What a nanobody needs to bind the flagellar protein FliT

The target is the flagellar protein FliT from Shewanella: MKANHSVQITIEQWQQFSLGLRHYGDAQDWTNLVKLNQLLIKALHQVARADFTETPQQAFARVEVEKVHTQVLRDLKLARDQLSKELAGFNSSQVGLLAYQFTCISGEVDDI

The starting nanobody, numbered sequentially along its chain, is: EVQLVESGGGLVQPGRSLTLSCAASGFTVSNYVLGWYRQAPGKQRELVAAIYPRGTNYADSVKGRFTISRDNAKNSIYLQMNSLRPEDTALYYCARLELTGNSLDWVWGQGTQVTVSS

Folding the sequences together gives this model.
Amino acid sequence: MKANHSVQITIEQWQQFSLGLRHYGDAQDWTNLVKLNQLLIKALHQVARADFTETPQQAFARVEVEKVHTQVLRDLKLARDQLSKELAGFNSSQVGLLAYQFTCISGEVDDI
Amino acid sequence: EVQLVESGGGLVQPGRSLTLSCAASGFTVSNYVLGWYRQAPGKQRELVAAIYPRGTNYADSVKGRFTISRDNAKNSIYLQMNSLRPEDTALYYCARLELTGNSLDWVWGQGTQVTVSS
Repeated sequence: MKANHSVQITIEQWQQFSLGLRHYGDAQDWTNLVKLNQLLIKALHQVARADFTETPQQAFARVEVEKVHTQVLRDLKLARDQLSKELAGFNSSQVGLLAYQFTCISGEVDDI
Repeated sequence: EVQLVESGGGLVQPGRSLTLSCAASGFTVSNYVLGWYRQAPGKQRELVAAIYPRGTNYADSVKGRFTISRDNAKNSIYLQMNSLRPEDTALYYCARLELTGNSLDWVWGQGTQVTVSS
């Protein structure tokens, strides 16, 4: 299909990206965040290669998408870092407890 | 099948209130971005309000007057419209944001007419 049209990205389309990023970010739906990011990259390339000038309102809406995207990436990093801390804390506690229990069984031969 | 059915539109005098309802079927409203759009005669469709898991978004022209809400038990969203003005006259659509493999688009309801006239 192909169009030979110079297609502007509308204010509504930028708003859709902002809402989608917020939604999938809040849901931690990483599969759909990747898909949405791919569509966003395509839209940004269309603006960069377009033979039209963005209106101030269109540019404002695009900048809001970039702001939301940055916030979502920050939230993603925090969620990943928090999960890593929880997993490390769980593993350390379980390993330490088991090691202590084994030491108690093996090292307490006074009762024999 | 996905369906969005709007209701609650009508003719009202300026300064009065209306509540629009959107009953959803075929999906769970809490899992999607949903919103209300409006289109006045001869104008472009505009987003009025949207609701997502952690928040809401409103057009500047309706902030403080309109409230979007969600009722998960009824699988519905609502738009409470207070202090209505003639410029709020429009066809109001319930919409769900949908991400497909190649596009991000709204899935629309049929719309309900709101007319604010003295």

All structures and binding changes described here are computed predictions, not experimental observations.

1. What happens with isoleucine in place of the binder's Asn57 and histidine in place of its Leu99? The candidate is expected to bind about as well as the starting design, which remains the incumbent. In the CDR2 loop, Ile57 rests against the target's Leu19 and Arg22, where asparagine only grazed Leu19. In CDR3, His99 adds a hydrogen bond to FliT's Tyr24, keeps Leu36 and trades Asn32 for Lys35. Even with a new salt bridge elsewhere, from binder Arg45 to target Glu12, the extra contacts bring no net gain.

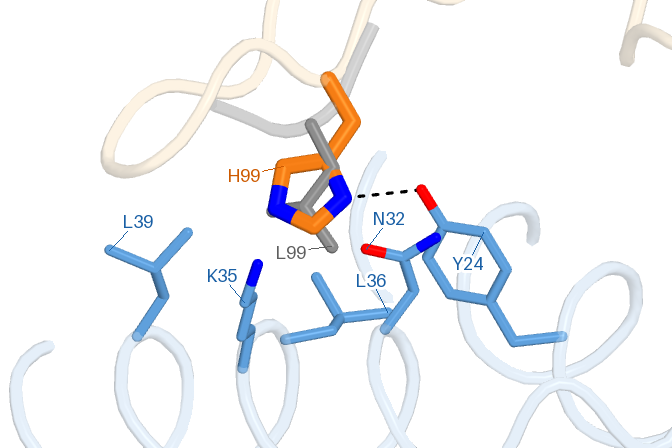
Histidine in place of binder Leu99, with the old side chain gray, the new one orange, and target residues Tyr24, Asn32, Lys35, Leu36 and Leu39 blue. Only one of the repeated predictions is pictured each time, with dashes for its possible hydrogen bonds; the description keeps to bonds found in a majority of the models.

2. Does asparagine in place of Ser103, in the binder's CDR3, make a difference? Predicted binding is essentially unchanged, so serine stays. Both small polar side chains only brush the target's Leu39, whose hydrocarbon side chain offers neither a hydrogen-bonding partner.

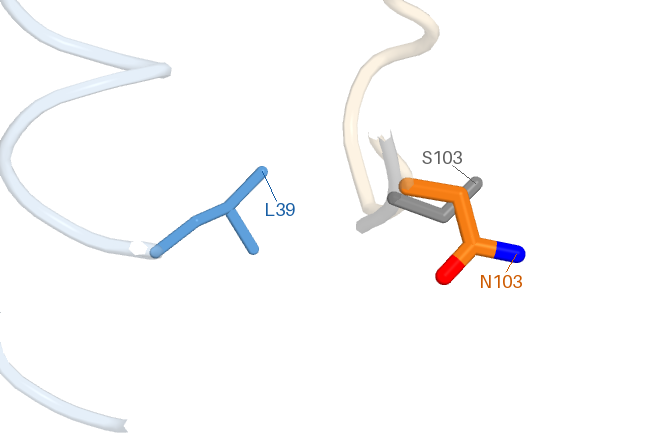
Asparagine in place of binder Ser103, beside the target's Leu39.

3. What about asparagine in place of Thr100, in the same loop? This candidate is expected to be neither a stronger nor a weaker binder, and the incumbent stands. Neither residue makes lasting contact with FliT, so the swap probably has little to act on.

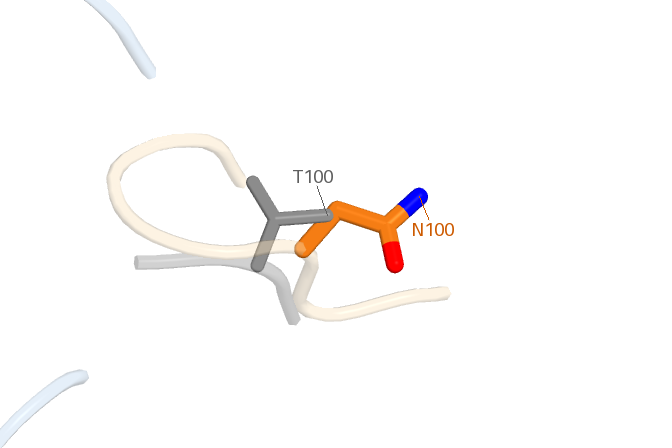
Asparagine in place of binder Thr100, with no target residue near enough to draw.

4. How does the binder fare with glutamine in place of Asn31, in CDR1? Its expected strength is about the same, and the mutation is left behind. Asn31 has a backbone hydrogen bond with the target's His23, while the longer glutamine only skims that residue. The contacts do not explain why losing the bond costs so little.

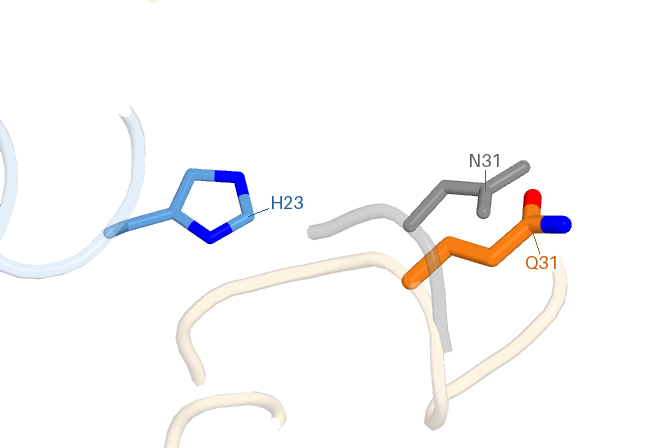
Glutamine in place of binder Asn31, next to the target's His23.

5. What if the binder's CDR3 takes aspartate in place of Ser103 and glycine in place of Asp105? No real change in binding is predicted, and neither mutation is kept. Asp103 grazes the target's Leu39 just as serine did, and Gly105 gives up only a faint touch on its Gln16. Both positions seem peripheral enough to gain or lose a negative charge.

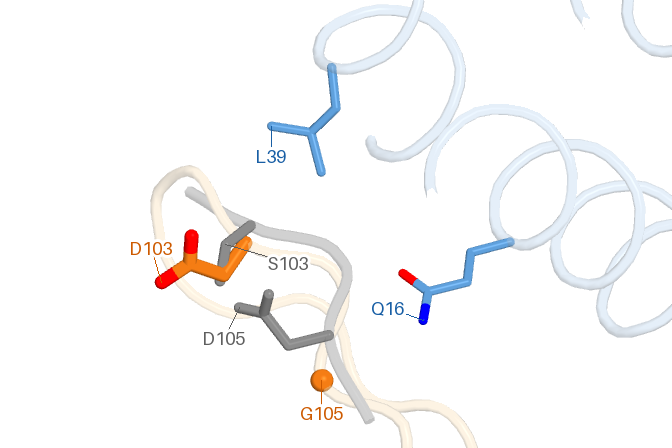
Aspartate in place of binder Ser103 and glycine in place of Asp105, with the target's Gln16 and Leu39.

6. What does proline in place of Gly101 do in the binder's CDR3? The candidate is expected to be a stronger binder and becomes the incumbent. Contacts do not account for this, since both residues make only glancing contact with the target's Leu39. Glycine allows the backbone great freedom and proline restricts it, so one plausible reading is that the loop is held closer to its binding shape.

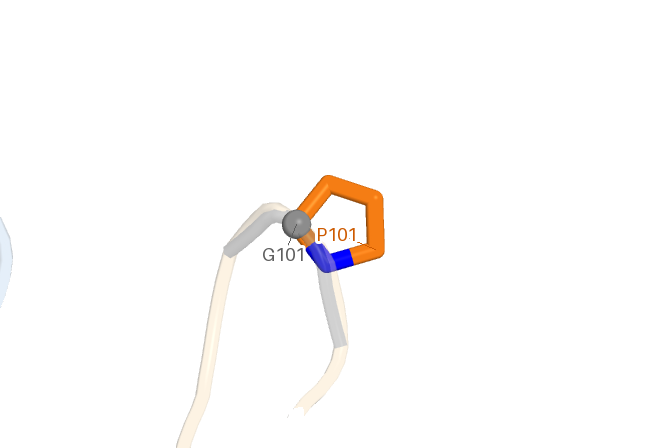
Proline in place of binder Gly101, with no target residue close enough to show.

7. How does tryptophan in place of Arg54, in the binder's CDR2, compare? A weaker binder is expected, so arginine stays. Arg54 lies against the target's Asp26, and tryptophan keeps that contact while also reaching Ala27. Its large, mostly nonpolar double ring may be an awkward neighbor for an acidic group that prefers water or polar partners.

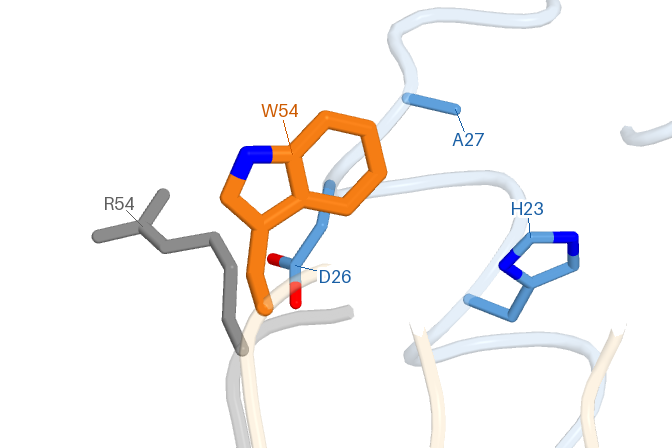
Tryptophan in place of binder Arg54, near the target's His23, Asp26 and Ala27.

8. What comes of isoleucine in place of Tyr52 together with alanine in place of Pro53, both in the binder's CDR2? This candidate is expected to be a far stronger binder, and it takes over as the incumbent with Pro101 retained. Tyr52 leaned on the target's Leu19 and Arg22, whereas Ile52 sits against Arg22 and His23. Ala53 preserves proline's contact with His23 and adds a backbone hydrogen bond to it. Proline has no backbone amide hydrogen to donate, so replacing it may be what permits that bond. Because the mutations arrive together, neither can claim the gain alone.

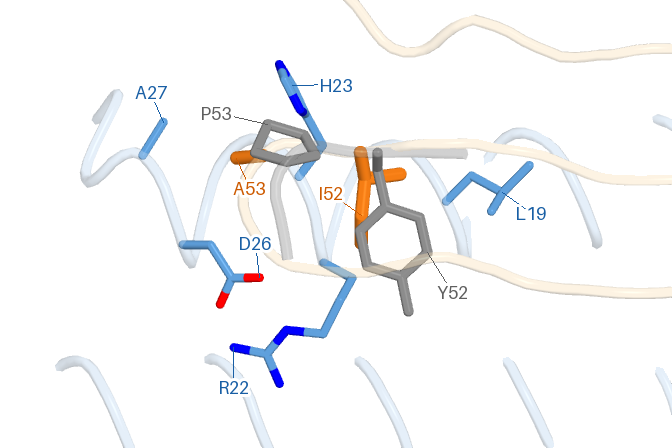
Isoleucine in place of binder Tyr52 and alanine in place of Pro53, with the target's Leu19, Arg22, His23, Asp26 and Ala27.

9. What follows from histidine in place of the binder's Val33, in CDR1, and serine in place of its Leu99, in CDR3? The result is expected to be a far weaker binder, and both are dropped. In the incumbent, Val33 nestles against the target's Leu19 and His23, while Leu99 lies among Tyr24, Asn32, Lys35 and Leu36. The candidate cannot be placed reliably on FliT, so its contacts are unknown. Lost nonpolar packing is a reasonable guess, though the blame cannot be divided.

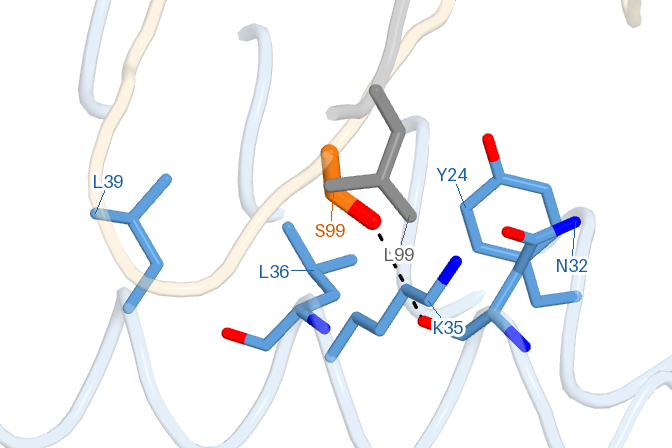
Serine in place of binder Leu99, shown with the target's Tyr24, Asn32, Lys35, Leu36 and Leu39.

10. How do phenylalanine in place of Leu99 and tyrosine in place of Trp106 affect the binder's CDR3? The pair is expected to make a weaker binder, leaving the incumbent as it is. Phe99 keeps the target's Tyr24 and Leu36 and reaches Leu39, but loses Asn32 and Lys35. Trp106 spanned the target's Glu12, Gln16 and Leu19, while the smaller tyrosine covers only Gln16. Either the altered fit or the reduced coverage could be responsible.

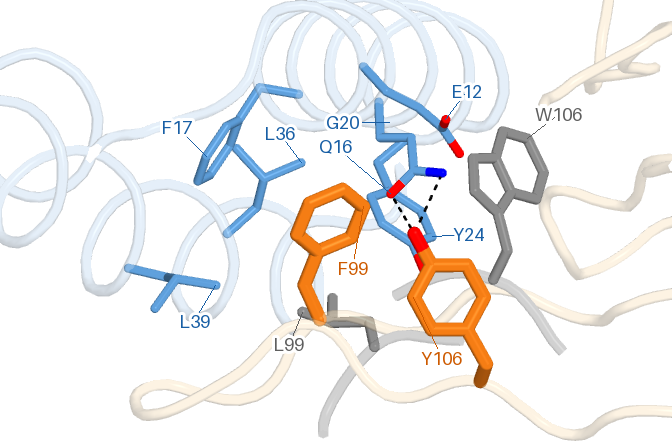
Phenylalanine in place of binder Leu99 and tyrosine in place of Trp106, with target residues including Glu12, Gln16, Tyr24, Leu36 and Leu39.

11. What is the effect of histidine in place of Leu97, also in the binder's CDR3? The candidate is expected to be a weaker binder, so leucine remains. Both residues press against the target's Gln16, and histidine even forms a hydrogen bond with it. A polar ring must shed water to enter an interface, and the new bond may not repay that cost.

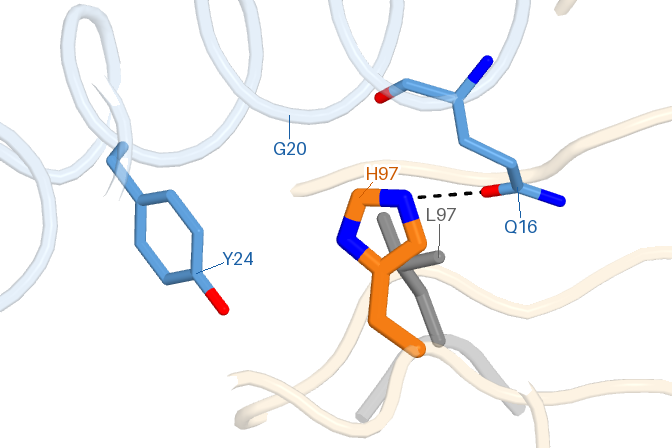
Histidine in place of binder Leu97, near the target's Gln16, Gly20 and Tyr24.

12. Does lysine in place of the binder's Arg54 change anything? Binding is predicted to stay level, and the incumbent keeps arginine. Lysine lies against the target's Asp26 as arginine does. Both are long, flexible and positively charged, which probably makes them interchangeable beside this acidic residue.

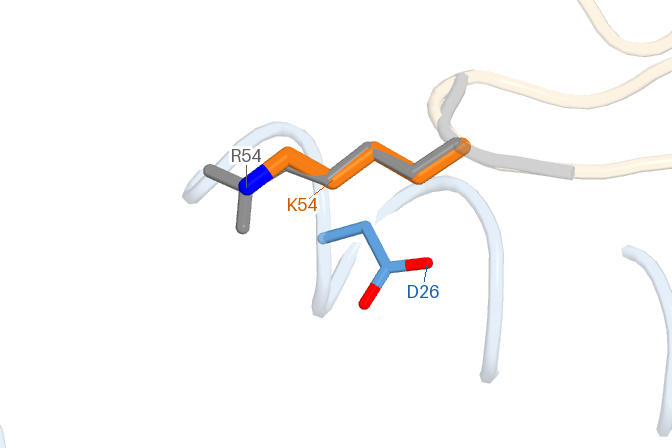
Lysine in place of binder Arg54, beside the target's Asp26.

13. What about aspartate in place of the binder's Val33 with threonine in place of its Leu104? A far weaker binder is expected, and the candidate is set aside. Asp33 loses valine's hold on the target's Leu19 and His23. In CDR3, Leu104 fitted against the target's Gln16, Phe17 and Leu36, but threonine only skims Gln16 and Leu36. The whole nanobody shifts, and its Asn31, Ala50 and Ile52 lose their links to FliT's His23, Leu19 and Arg22, respectively. This suggests that at least one of the replaced nonpolar side chains anchors the binder.

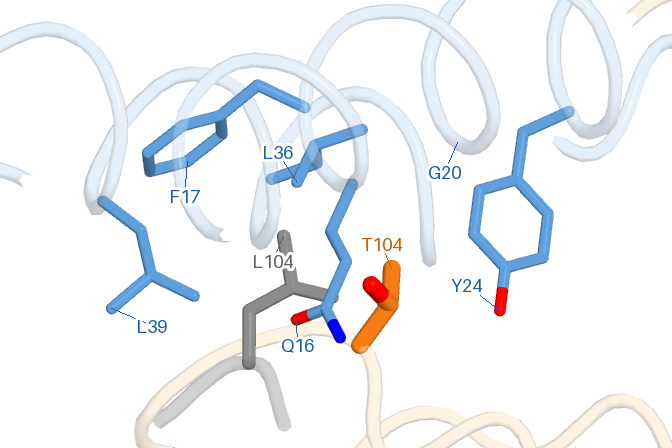
Threonine in place of binder Leu104, with target residues including Gln16, Phe17 and Leu36.

14. And phenylalanine in place of the binder's Leu104, on its own? It is expected to bind on a par with the incumbent and is not adopted. Phe104 keeps the target's Gln16 and Leu36, exchanges Phe17 for Gly20 and Tyr24, and gains a backbone hydrogen bond to Gln16. The binder's Trp106 also bonds to that glutamine. There appears to be room for a larger nonpolar group here, without any reward for it.

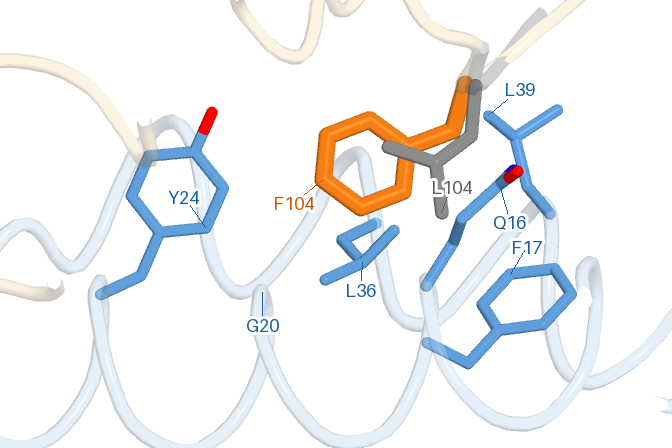
Phenylalanine in place of binder Leu104, among the target's Gln16, Phe17, Gly20, Tyr24, Leu36 and Leu39.

15. Where do arginine in place of Ile52 and glycine in place of Asp105 leave the binder? Its predicted strength is much the same, so the incumbent holds. Arg52 retains the target's Arg22 and His23, adds Leu19 and forms a salt bridge with Asp26, but it also brings positive charge close to Arg22. Gly105 removes a negative charge that sat near the target's Glu12. Attraction and repulsion may roughly cancel across these changes.

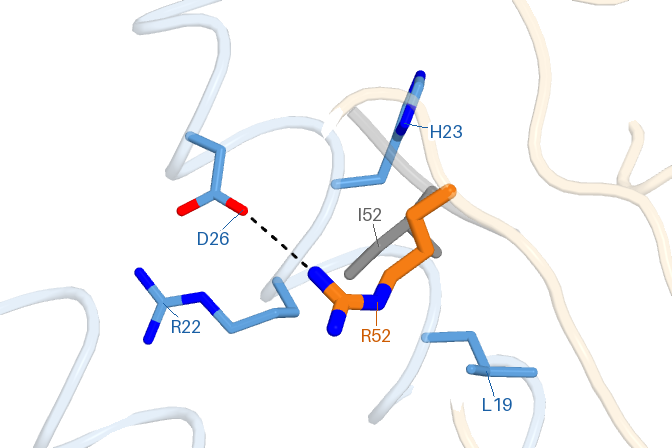
Arginine in place of binder Ile52, with the target's Leu19, Arg22, His23 and Asp26.

16. What if the binder carries glutamine in place of Ala53 and leucine in place of Thr100? Neither a stronger nor a weaker binder is expected, and neither mutation goes forward. Gln53 maintains the packing and backbone hydrogen bond with the target's His23 while extending to Asp26 and Ala27. Leu100, like threonine in the incumbent, hardly reaches FliT's Leu39. The extra length seems to add little at either position.

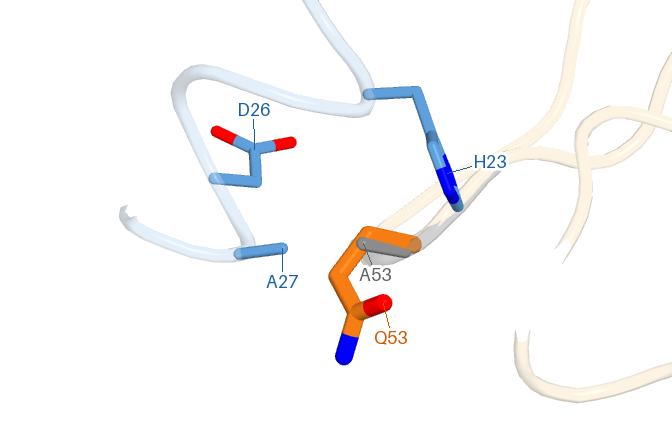
Glutamine in place of binder Ala53, near the target's His23, Asp26 and Ala27.

17. Does phenylalanine in place of Tyr32, in the binder's CDR1, matter? The candidate is expected to match the incumbent, which keeps tyrosine. Either ring makes only slight contact with the target's His23, so the hydroxyl group that distinguishes them appears dispensable.

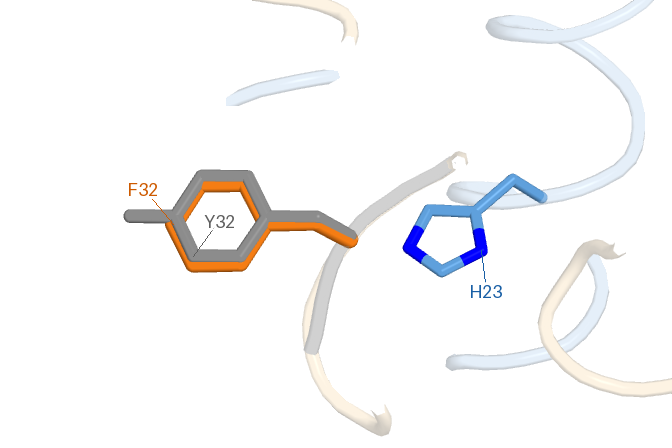
Phenylalanine in place of binder Tyr32, next to the target's His23.

18. How does tyrosine in place of the binder's Arg54 fare? Expected binding is about equal, and arginine is retained. Tyrosine rests on the target's Asp26 just as arginine does. Since a neutral ring is tolerated, the setback with tryptophan more likely reflects its bulk or shape than the loss of positive charge.

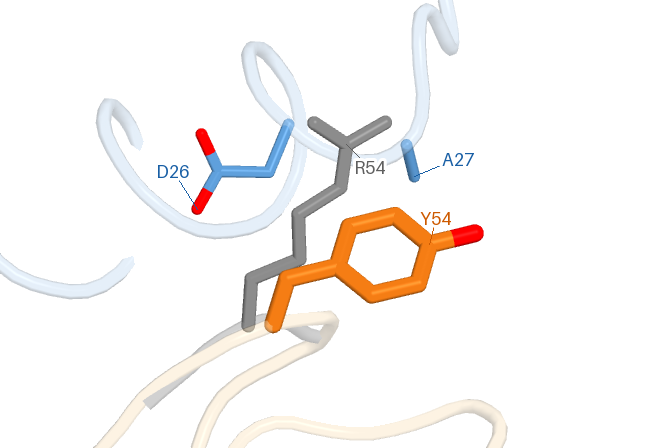
Tyrosine in place of binder Arg54, with the target's Asp26 and Ala27.

19. What does serine in place of the binder's Ala53 bring? No appreciable change in binding is predicted, and alanine stays. Serine keeps both the packing and the backbone hydrogen bond with the target's His23. Alanine, glutamine and serine all behave alike, which suggests that the backbone matters more here than the side chain.

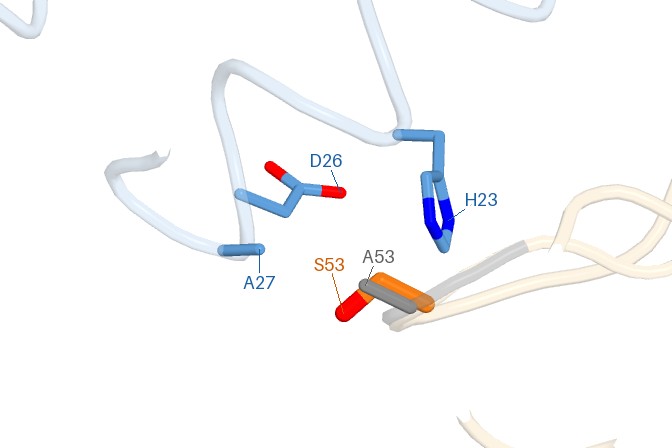
Serine in place of binder Ala53, beside the target's His23, Asp26 and Ala27.

The best design overall is candidate 8: EVQLVESGGGLVQPGRSLTLSCAASGFTVSNYVLGWYRQAPGKQRELVAAIIARGTNYADSVKGRFTISRDNAKNSIYLQMNSLRPEDTALYYCARLELTPNSLDWVWGQGTQVTVSS

It carries isoleucine in place of Tyr52, alanine in place of Pro53 and proline in place of Gly101. It is expected to be a far stronger binder than the starting nanobody, although its interface is predicted with only moderate confidence.

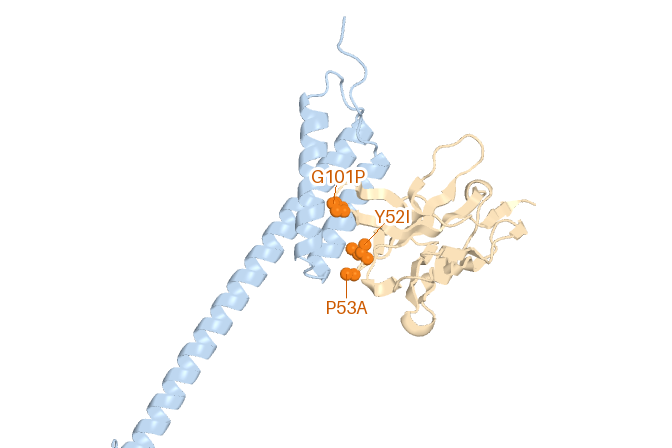
The whole final complex, with FliT pale blue, the binder pale orange and the side chains that differ from the start as orange spheres.

The predictions favor a binder that lays nonpolar side chains along FliT's helical surface. The binder's Val33 covers the target's Leu19 and His23. In CDR3, Leu97 meets FliT's Gln16, Leu99 its Tyr24 and Leu36, Leu104 its Gln16, Phe17 and Leu36, and Trp106 its Glu12, Gln16 and Leu19. There is some latitude, since phenylalanine is accepted at binder position 104, and histidine at 99 in the company of Ile57. Proline is preferred to glycine at 101, perhaps because it steadies the loop.

In the binder's CDR2, the favored arrangement pairs isoleucine at 52 with a residue at 53 whose backbone can hydrogen bond to the target's His23. Arginine also serves at 52, at least alongside Gly105. At 54, facing the target's Asp26, arginine, lysine and tyrosine do about equally well.

The predictions argue against tryptophan at binder position 54, histidine at 97, and phenylalanine at 99 combined with tyrosine at 106. Extra contacts or hydrogen bonds do not by themselves promise a gain. Above all, the predictions disfavor putting a polar or charged residue at 33 while shrinking Leu99 or Leu104 to a small polar one.